# Nanobody substitutions on a helical surface of YgiN

The surface covered in this work was a largely helical face of the quinol monooxygenase YgiN from Pseudomonadota, mixing hydrophobic side chains with polar and charged ones. The binder was a nanobody (VHH). All structures and effects on binding described here were predicted by computation, not measured.

Target sequence: MFVVTVSIEVNAGQVDAFLPLMLQNARASLSSEPGCRQFDVYTNPERPEAVFLFEVYDSAAAFDAHLSSDHFKQFDRVTAEMIASKQVETFTEVQG

Starting nanobody: EVQLVESGGGLVQAGGSLRLSCVASGITIEDHMMAWYRQPPGNERDWVATILDDVKVYADSVKGRFTVSRDNAKNTLYLQMNSLEPEDTATYYCWDGDDEIWGQGTLVTVSS

Co-folded model of the target and the binder:
């Protein structure tokens, strides 16, 4: 399994617009990408502009397929002006 | 059959207005992410506007001039285009992001 975590700081006042768009991206990923196993979206009431993603893919290649998908490209284009900062980290499963 | 059918295109002078419609059949678009794209002659298809629930987002080139909206009772998406410029000349396409379906397009020509 290939895990991706994303920590997003959304611009002040734009979280209510951002979250529905992110949830659409998540459901499209789960329904359209054979290699997307999990796509969870989290918020923190104490930091209302913080959005955290926990994503699980079959492989790094499956994550590349996600990044090339029409639903991700549209999401990325539409939300670009709403994001103050974004940190992406990737992890490979430890066997054993 | 699932279809998106655009209409309302035509020839208009610079500074004028048009309203485009996209009627959906075979699906209900109320809770879908819907978008307008346009393809200028000889160029790639460009994103124009997106609507999802109450969220509306616009490309910088059309902000303040174009308004996306929908009428759920008529299962119809709209694009109100004001202050049209020759650079707005394109074929305009409706896109359903949830079903990943394109309409056939409607041509808008803005003359100087």

Residues were numbered sequentially along each chain, without an antibody numbering scheme. Each mutant was made from the best design so far, the baseline, and compared with it.

## The hydrophobic patch and CDR2

D53G/K56P/V57P scored far below the baseline, the starting design. In CDR2, binder V57 had rested against target V78, whereas D53 and K56 had no stable contact. The mutant could not be placed reliably on the target, perhaps because two prolines and a glycine altered the loop's shape.

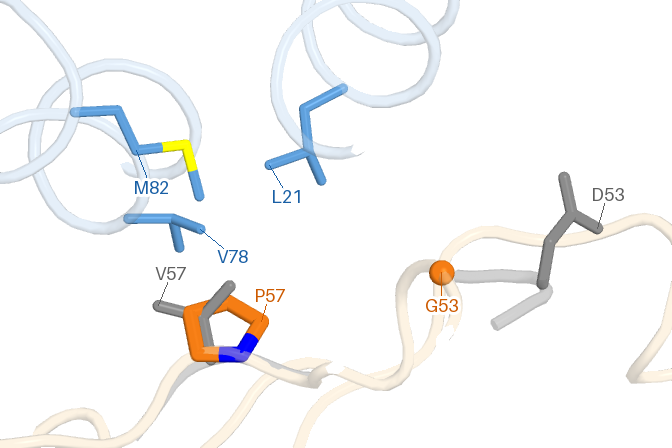
V57P and D53G on the baseline pose near target L21, V78 and M82, with old side chains gray, new ones orange and target residues blue. In every panel, a dashed line is a polar contact in that particular model; only those that persist from model to model count as bonds in the text.

With T50G/L52W, computed binding went down sharply and no dependable pose emerged. Binder T50 had lain against target V78, and binder L52 against target P20 and L21. Glycine removed a side chain, while tryptophan may have been too large for the leucine's place.

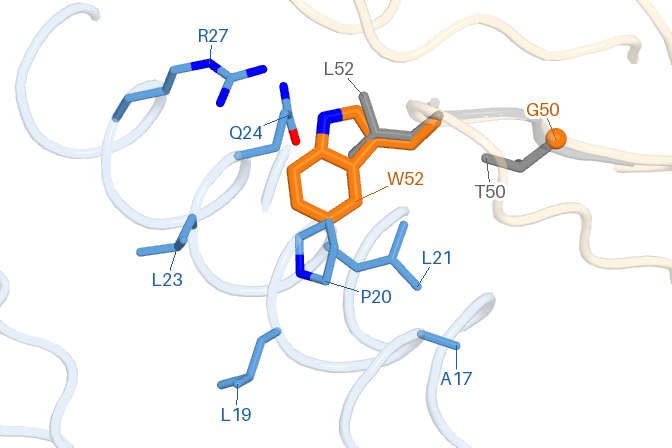
L52W and T50G on the baseline pose near target P20, L21 and Q24.

V55A/G97P also scored far below the baseline, with an uncertain binding mode. Alanine shortened a CDR2 side chain that had covered target A17 and L21. Proline may have constrained CDR3 where glycine had grazed target Q24.

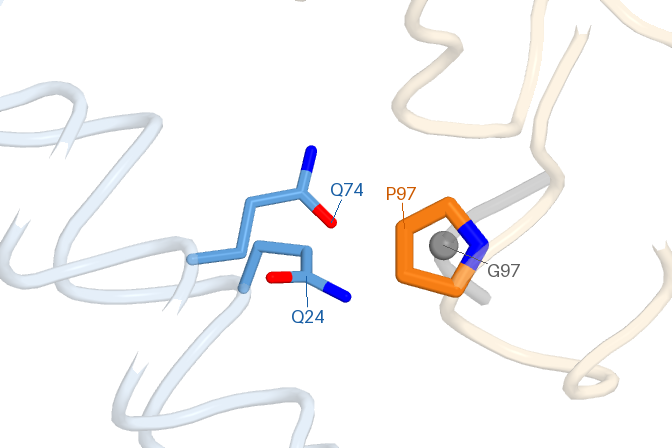
G97P on the baseline pose near target Q24 and Q74.

## The R27 edge and neighboring helix surface

For V55L/G97I/D98H, computed binding fell steeply. Binder L55 met target L21 and M82, I97 reached target H71, and hydrogen bonds formed to target Q24 and Q74. However, binder H98 only leaned on target R27, with which the aspartate had made a salt bridge. Losing that charge pair may have outweighed the gains.

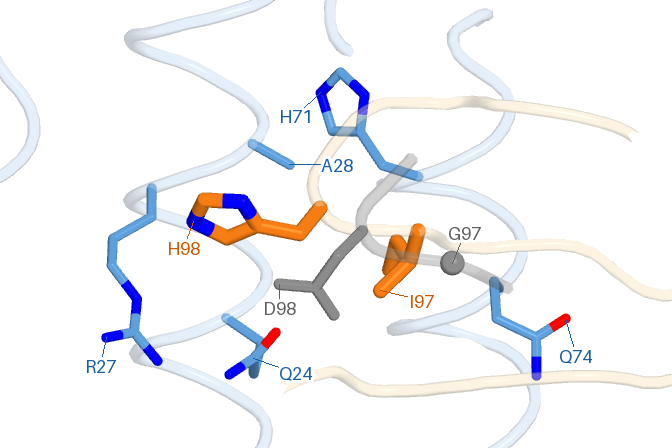
D98H and G97I with target Q24, R27, H71 and Q74.

A35I/V55I/D98F scored far below the baseline and lacked a reliable pose. It added bulk beside target Q74 (binder position 35) and target A17 and L21 (position 55), while phenylalanine offered target R27 no countercharge.

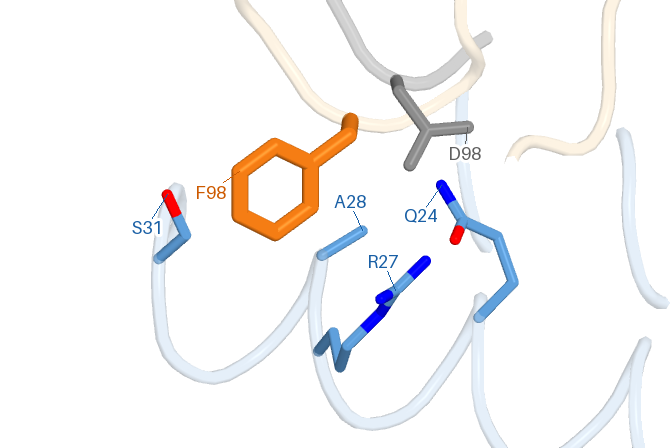
D98F with target Q24, R27, A28 and S31.

L52F/D98Q brought a large drop in computed binding, again without a settled pose. An aromatic ring replaced the leucine over target P20 and L21, and neutral glutamine could not reproduce the salt bridge to target R27. Either could have been responsible.

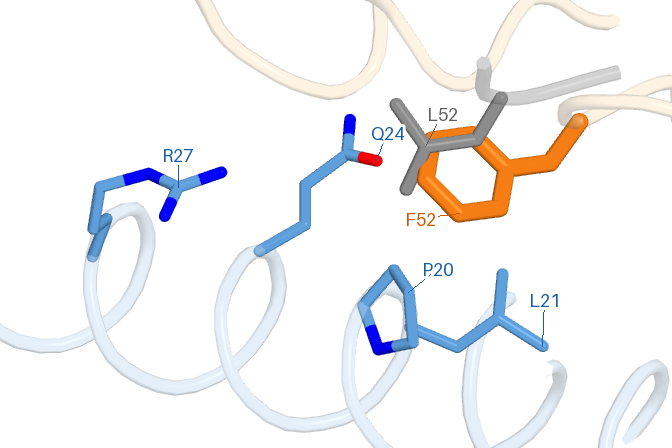
L52F with target P20, L21, Q24 and R27.

M33I/V55K scored below the baseline and bound in a different modelled pose. In CDR1, binder M33 had contacted target Q24 and Q74, whereas I33 contacted P20, L23 and Q24. Binder K55 left target A17 and L21 for D16 and P20, possibly because a charged side chain suited the hydrophobic site poorly.

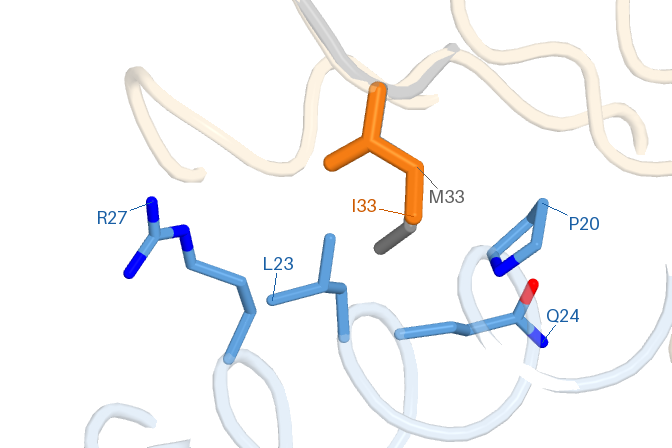
M33I with target P20, L23, Q24 and R27, the old binder laid onto the new pose.

## Around V78 and the polar rim

T50H/V57I sent computed binding far down, leaving the placement unresolved. Both original side chains had touched target V78, so enlarging them together may have crowded this spot.

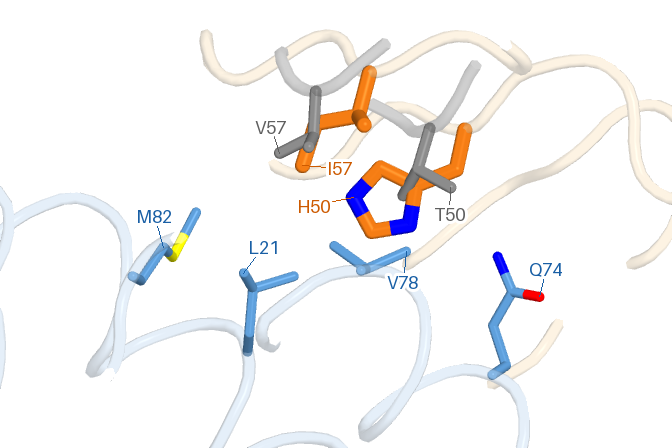
T50H and V57I with target L21, Q74, V78 and M82.

D98S/E100D scored far below the baseline, with no trustworthy pose. Serine removed the charge that paired with target R27. Aspartate at binder position 100 retained a negative charge where the glutamate had sat near like-charged target D70.

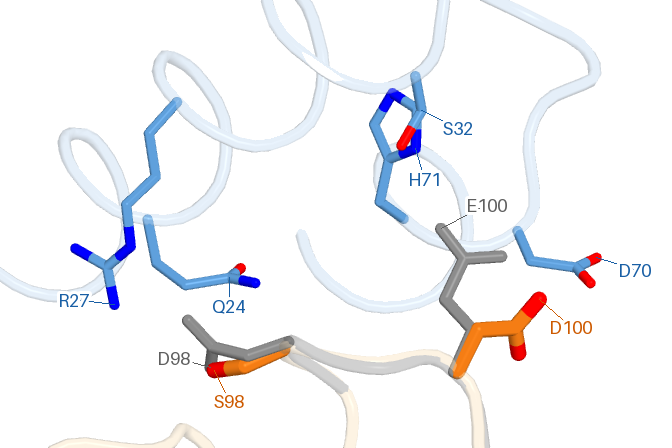
E100D and D98S on the baseline pose near target R27, D70 and H71.

With T50A/L52I, computed binding went up, and both substitutions were carried into the baseline. Binder A50 only brushed target V78, while I52 kept the leucine's contacts with target P20 and L21 and added Q24. Binder Y37 came against target Q74 as M33 left it, V57 moved from target V78 to M82, and V55 lost target L21. A smaller residue beside a differently branched one may have allowed closer seating, though their effects were not separated.

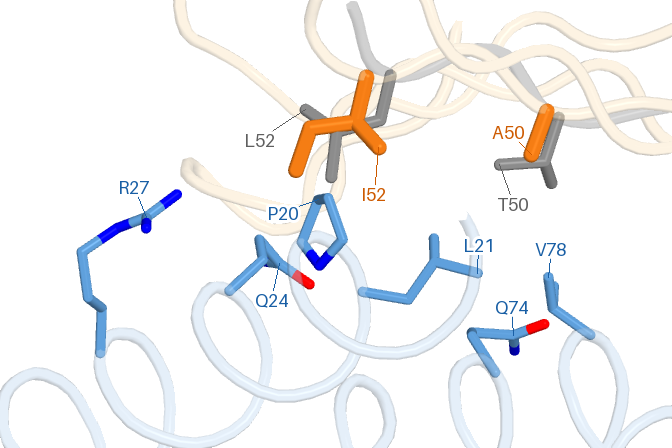
L52I and T50A with target P20, L21, Q24 and V78.

## The Q24 and A17 region

A59S/G97F scored below the new baseline. Binder position 59 remained peripheral, skimming target E81 instead of R77. Binder F97 lay against target Q24 and Q74, but the glycine's backbone hydrogen bond to Q24 disappeared. Binder I52 also lost target L21, and D98 lost target Q24. Added packing by the ring, and by binder M33 and D46, apparently did not compensate.

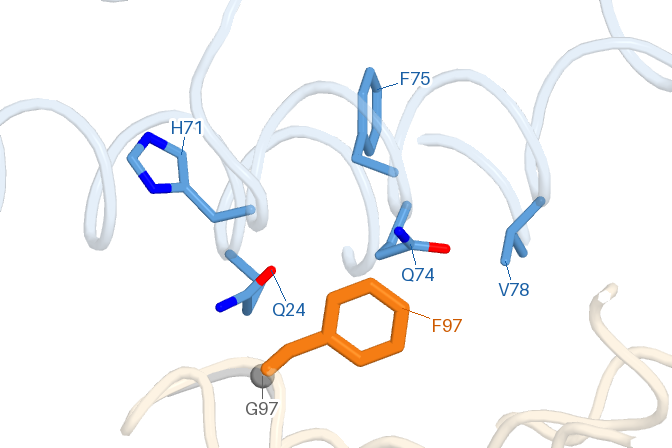
G97F with target Q24, H71, Q74, F75 and V78.

After A50G/V55F, computed binding went far down and the pose became uncertain. Glycine may have loosened the binder backbone near target V78, and phenylalanine may have been too bulky for the valine's place against target A17.

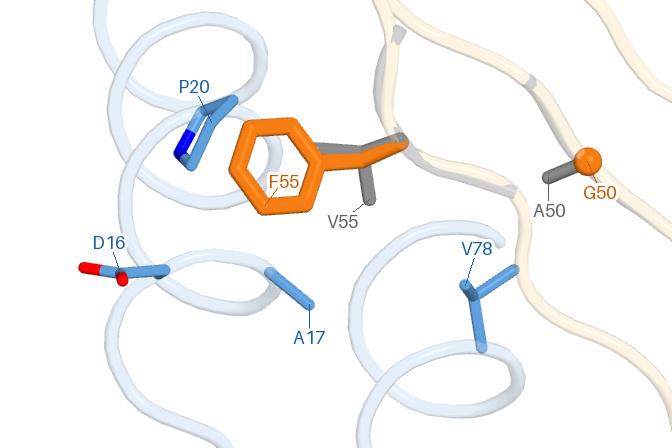
V55F and A50G on the baseline pose near target A17, P20 and V78.

V55I/V57A scored far below the baseline and could not be positioned reliably. It lengthened the side chain against target A17 and trimmed the one against target M82. The former contacts did not explain so large an effect from such modest changes.

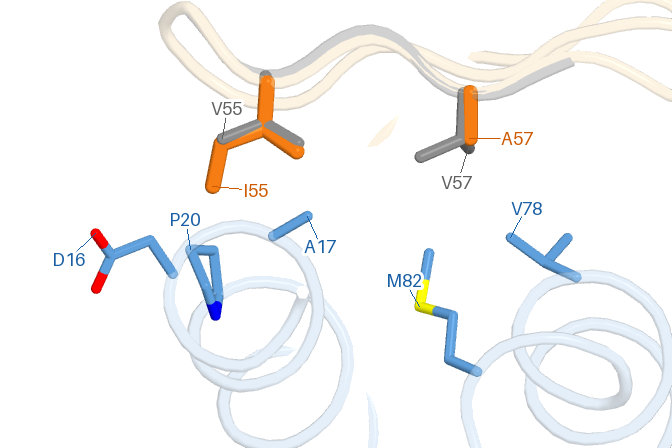
V55I and V57A on the baseline pose near target A17, V78 and M82.

V55Y/D98S lowered computed binding greatly, with no clear binding mode. It placed a large ring at the position facing target A17 and removed the acidic partner of target R27.

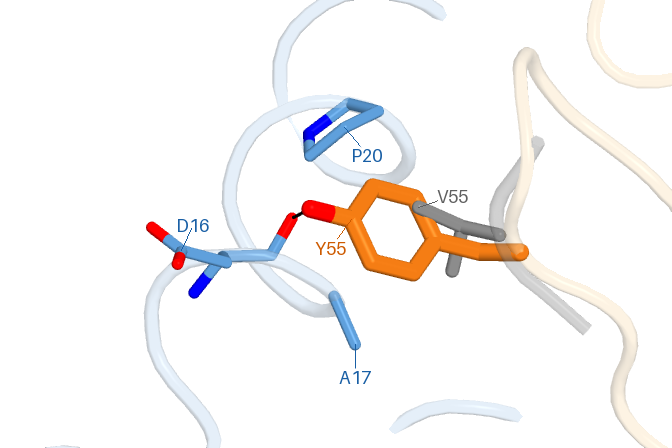
V55Y with target D16, A17 and P20.

## The P20 to R27 helix face and its surroundings

M33F/A50T/V57A scored above the baseline and replaced it. The pose shifted, and binder F33 spread across target P20, L23, Q24 and R27, where methionine had reached only Q24. Binder A57 lay on target A17 and P20 instead of M82, and the restored T50 grazed target L21 instead of V78.

In the framework, W47 exchanged target R77 for L21 and M82, and the R45 backbone hydrogen-bonded to R77. Binder I52 lost target P20 and L21. The flat phenyl ring plausibly suited the helix face, but no substitution was tested alone. V57A had also appeared in a poorly scoring mutant, so its effect probably depended on its partners.

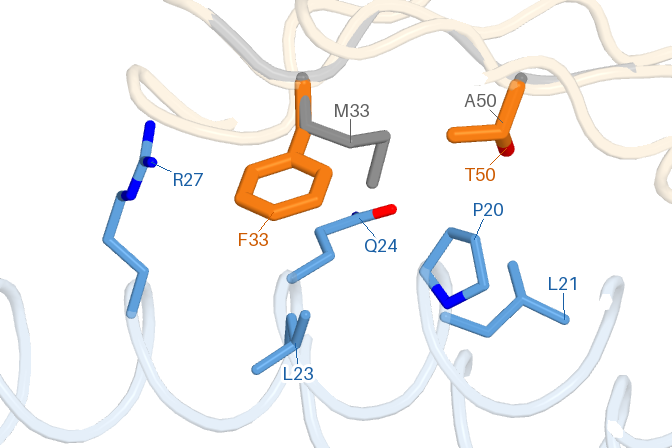
M33F and A50T with target P20, L21, L23, Q24 and R27, the old binder laid onto the new pose.

D31Y/V55F/E100A scored far below this baseline and had no dependable pose. Binder E100 had by then formed hydrogen bonds to target S32 and H71, which an alanine side chain could not make. Rings also replaced binder D31, whose backbone bonded to target R27, and V55, which skimmed target P20.

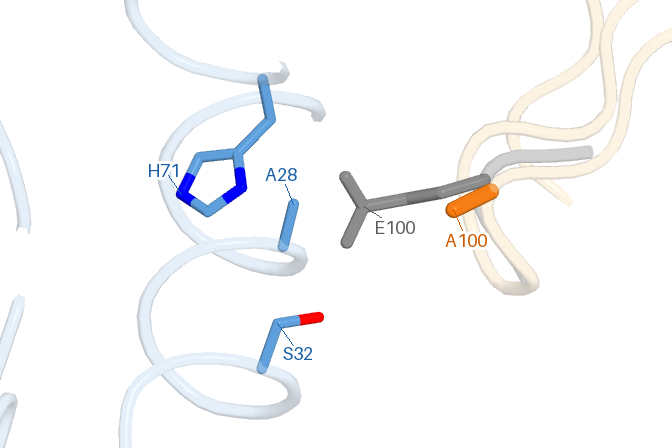
E100A on the baseline pose near target A28, S32 and H71.

With T50Y/Y58S/W95I, computed binding dropped steeply and the placement was unresolved. Tyrosine may have crowded target L21, while isoleucine removed the indole that lay against target Q74. Binder Y58 had made only marginal contact with target A17.

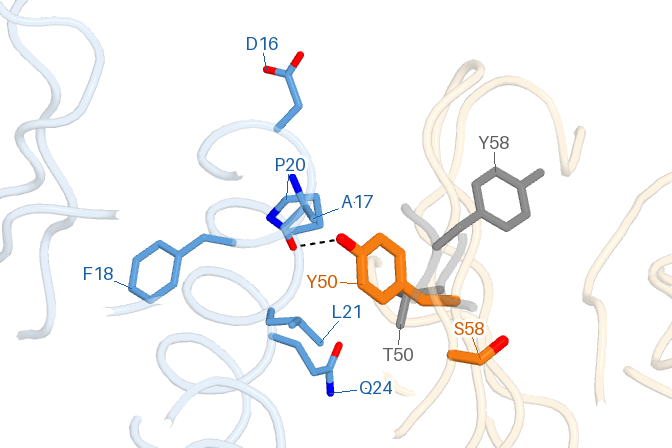
T50Y and Y58S with target A17, P20, L21 and Q24.

F33Y/T50Q scored far below the baseline, without a reliable pose. It added a hydroxyl to the ring covering target P20, L23, Q24 and R27, and a longer polar side chain beside target L21. Either may have been costly to bury.

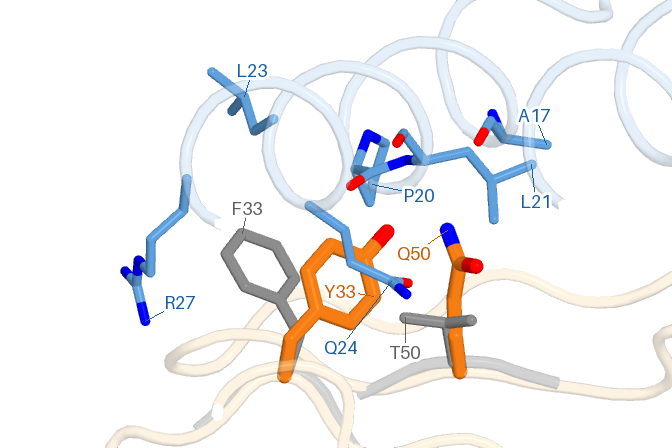
F33Y and T50Q on the baseline pose near target P20, L21, L23 and Q24.

## The complete interface

The best design carried M33F/L52I/V57A, position 50 having returned to threonine. It scored far above the starting nanobody, and its interface was predicted with confidence.

Final nanobody: EVQLVESGGGLVQAGGSLRLSCVASGITIEDHFMAWYRQPPGNERDWVATIIDDVKAYADSVKGRFTVSRDNAKNTLYLQMNSLEPEDTATYYCWDGDDEIWGQGTLVTVSS

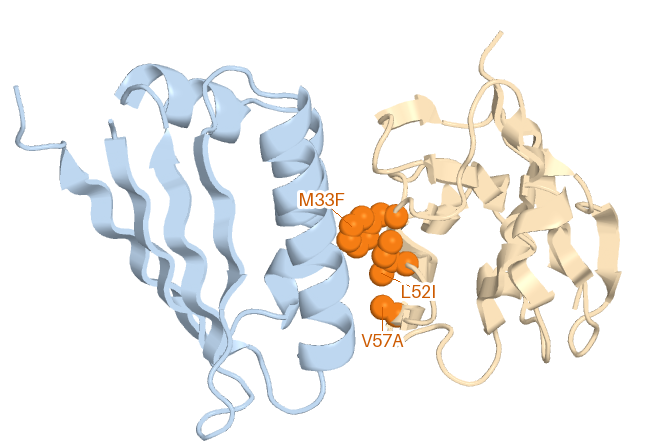
The final complex, with the target pale blue, the binder pale orange and side chains differing from the start as orange spheres.

The predictions favored hydrophobic cover for the target's nonpolar surface: binder F33 across P20, L23, Q24 and R27, framework W47 on A17, L21, V78 and M82, and the small A57 on A17 and P20. Target Q74 was met by the binder aromatics Y37, W95 and W102, with Y37 also forming a hydrogen bond.

At the rim, the predictions favored acidic side chains. Binder D98 paired with target R27, E100 bonded to target S32 and H71, and D60 bonded to target Q14. The backbones of binder D31 and R45 added hydrogen bonds to target R27 and R77, respectively.

Computed binding went down in every mutant that removed binder D98, replaced V55 or G97, introduced proline, put an aromatic ring at position 52, or placed anything but alanine or threonine at position 50. Because substitutions always came in groups, these were patterns rather than isolated effects. Overall, the predictions favored aromatic cover on the helices, compact side chains at the CDR2 contacts and a retained negative charge opposite target R27.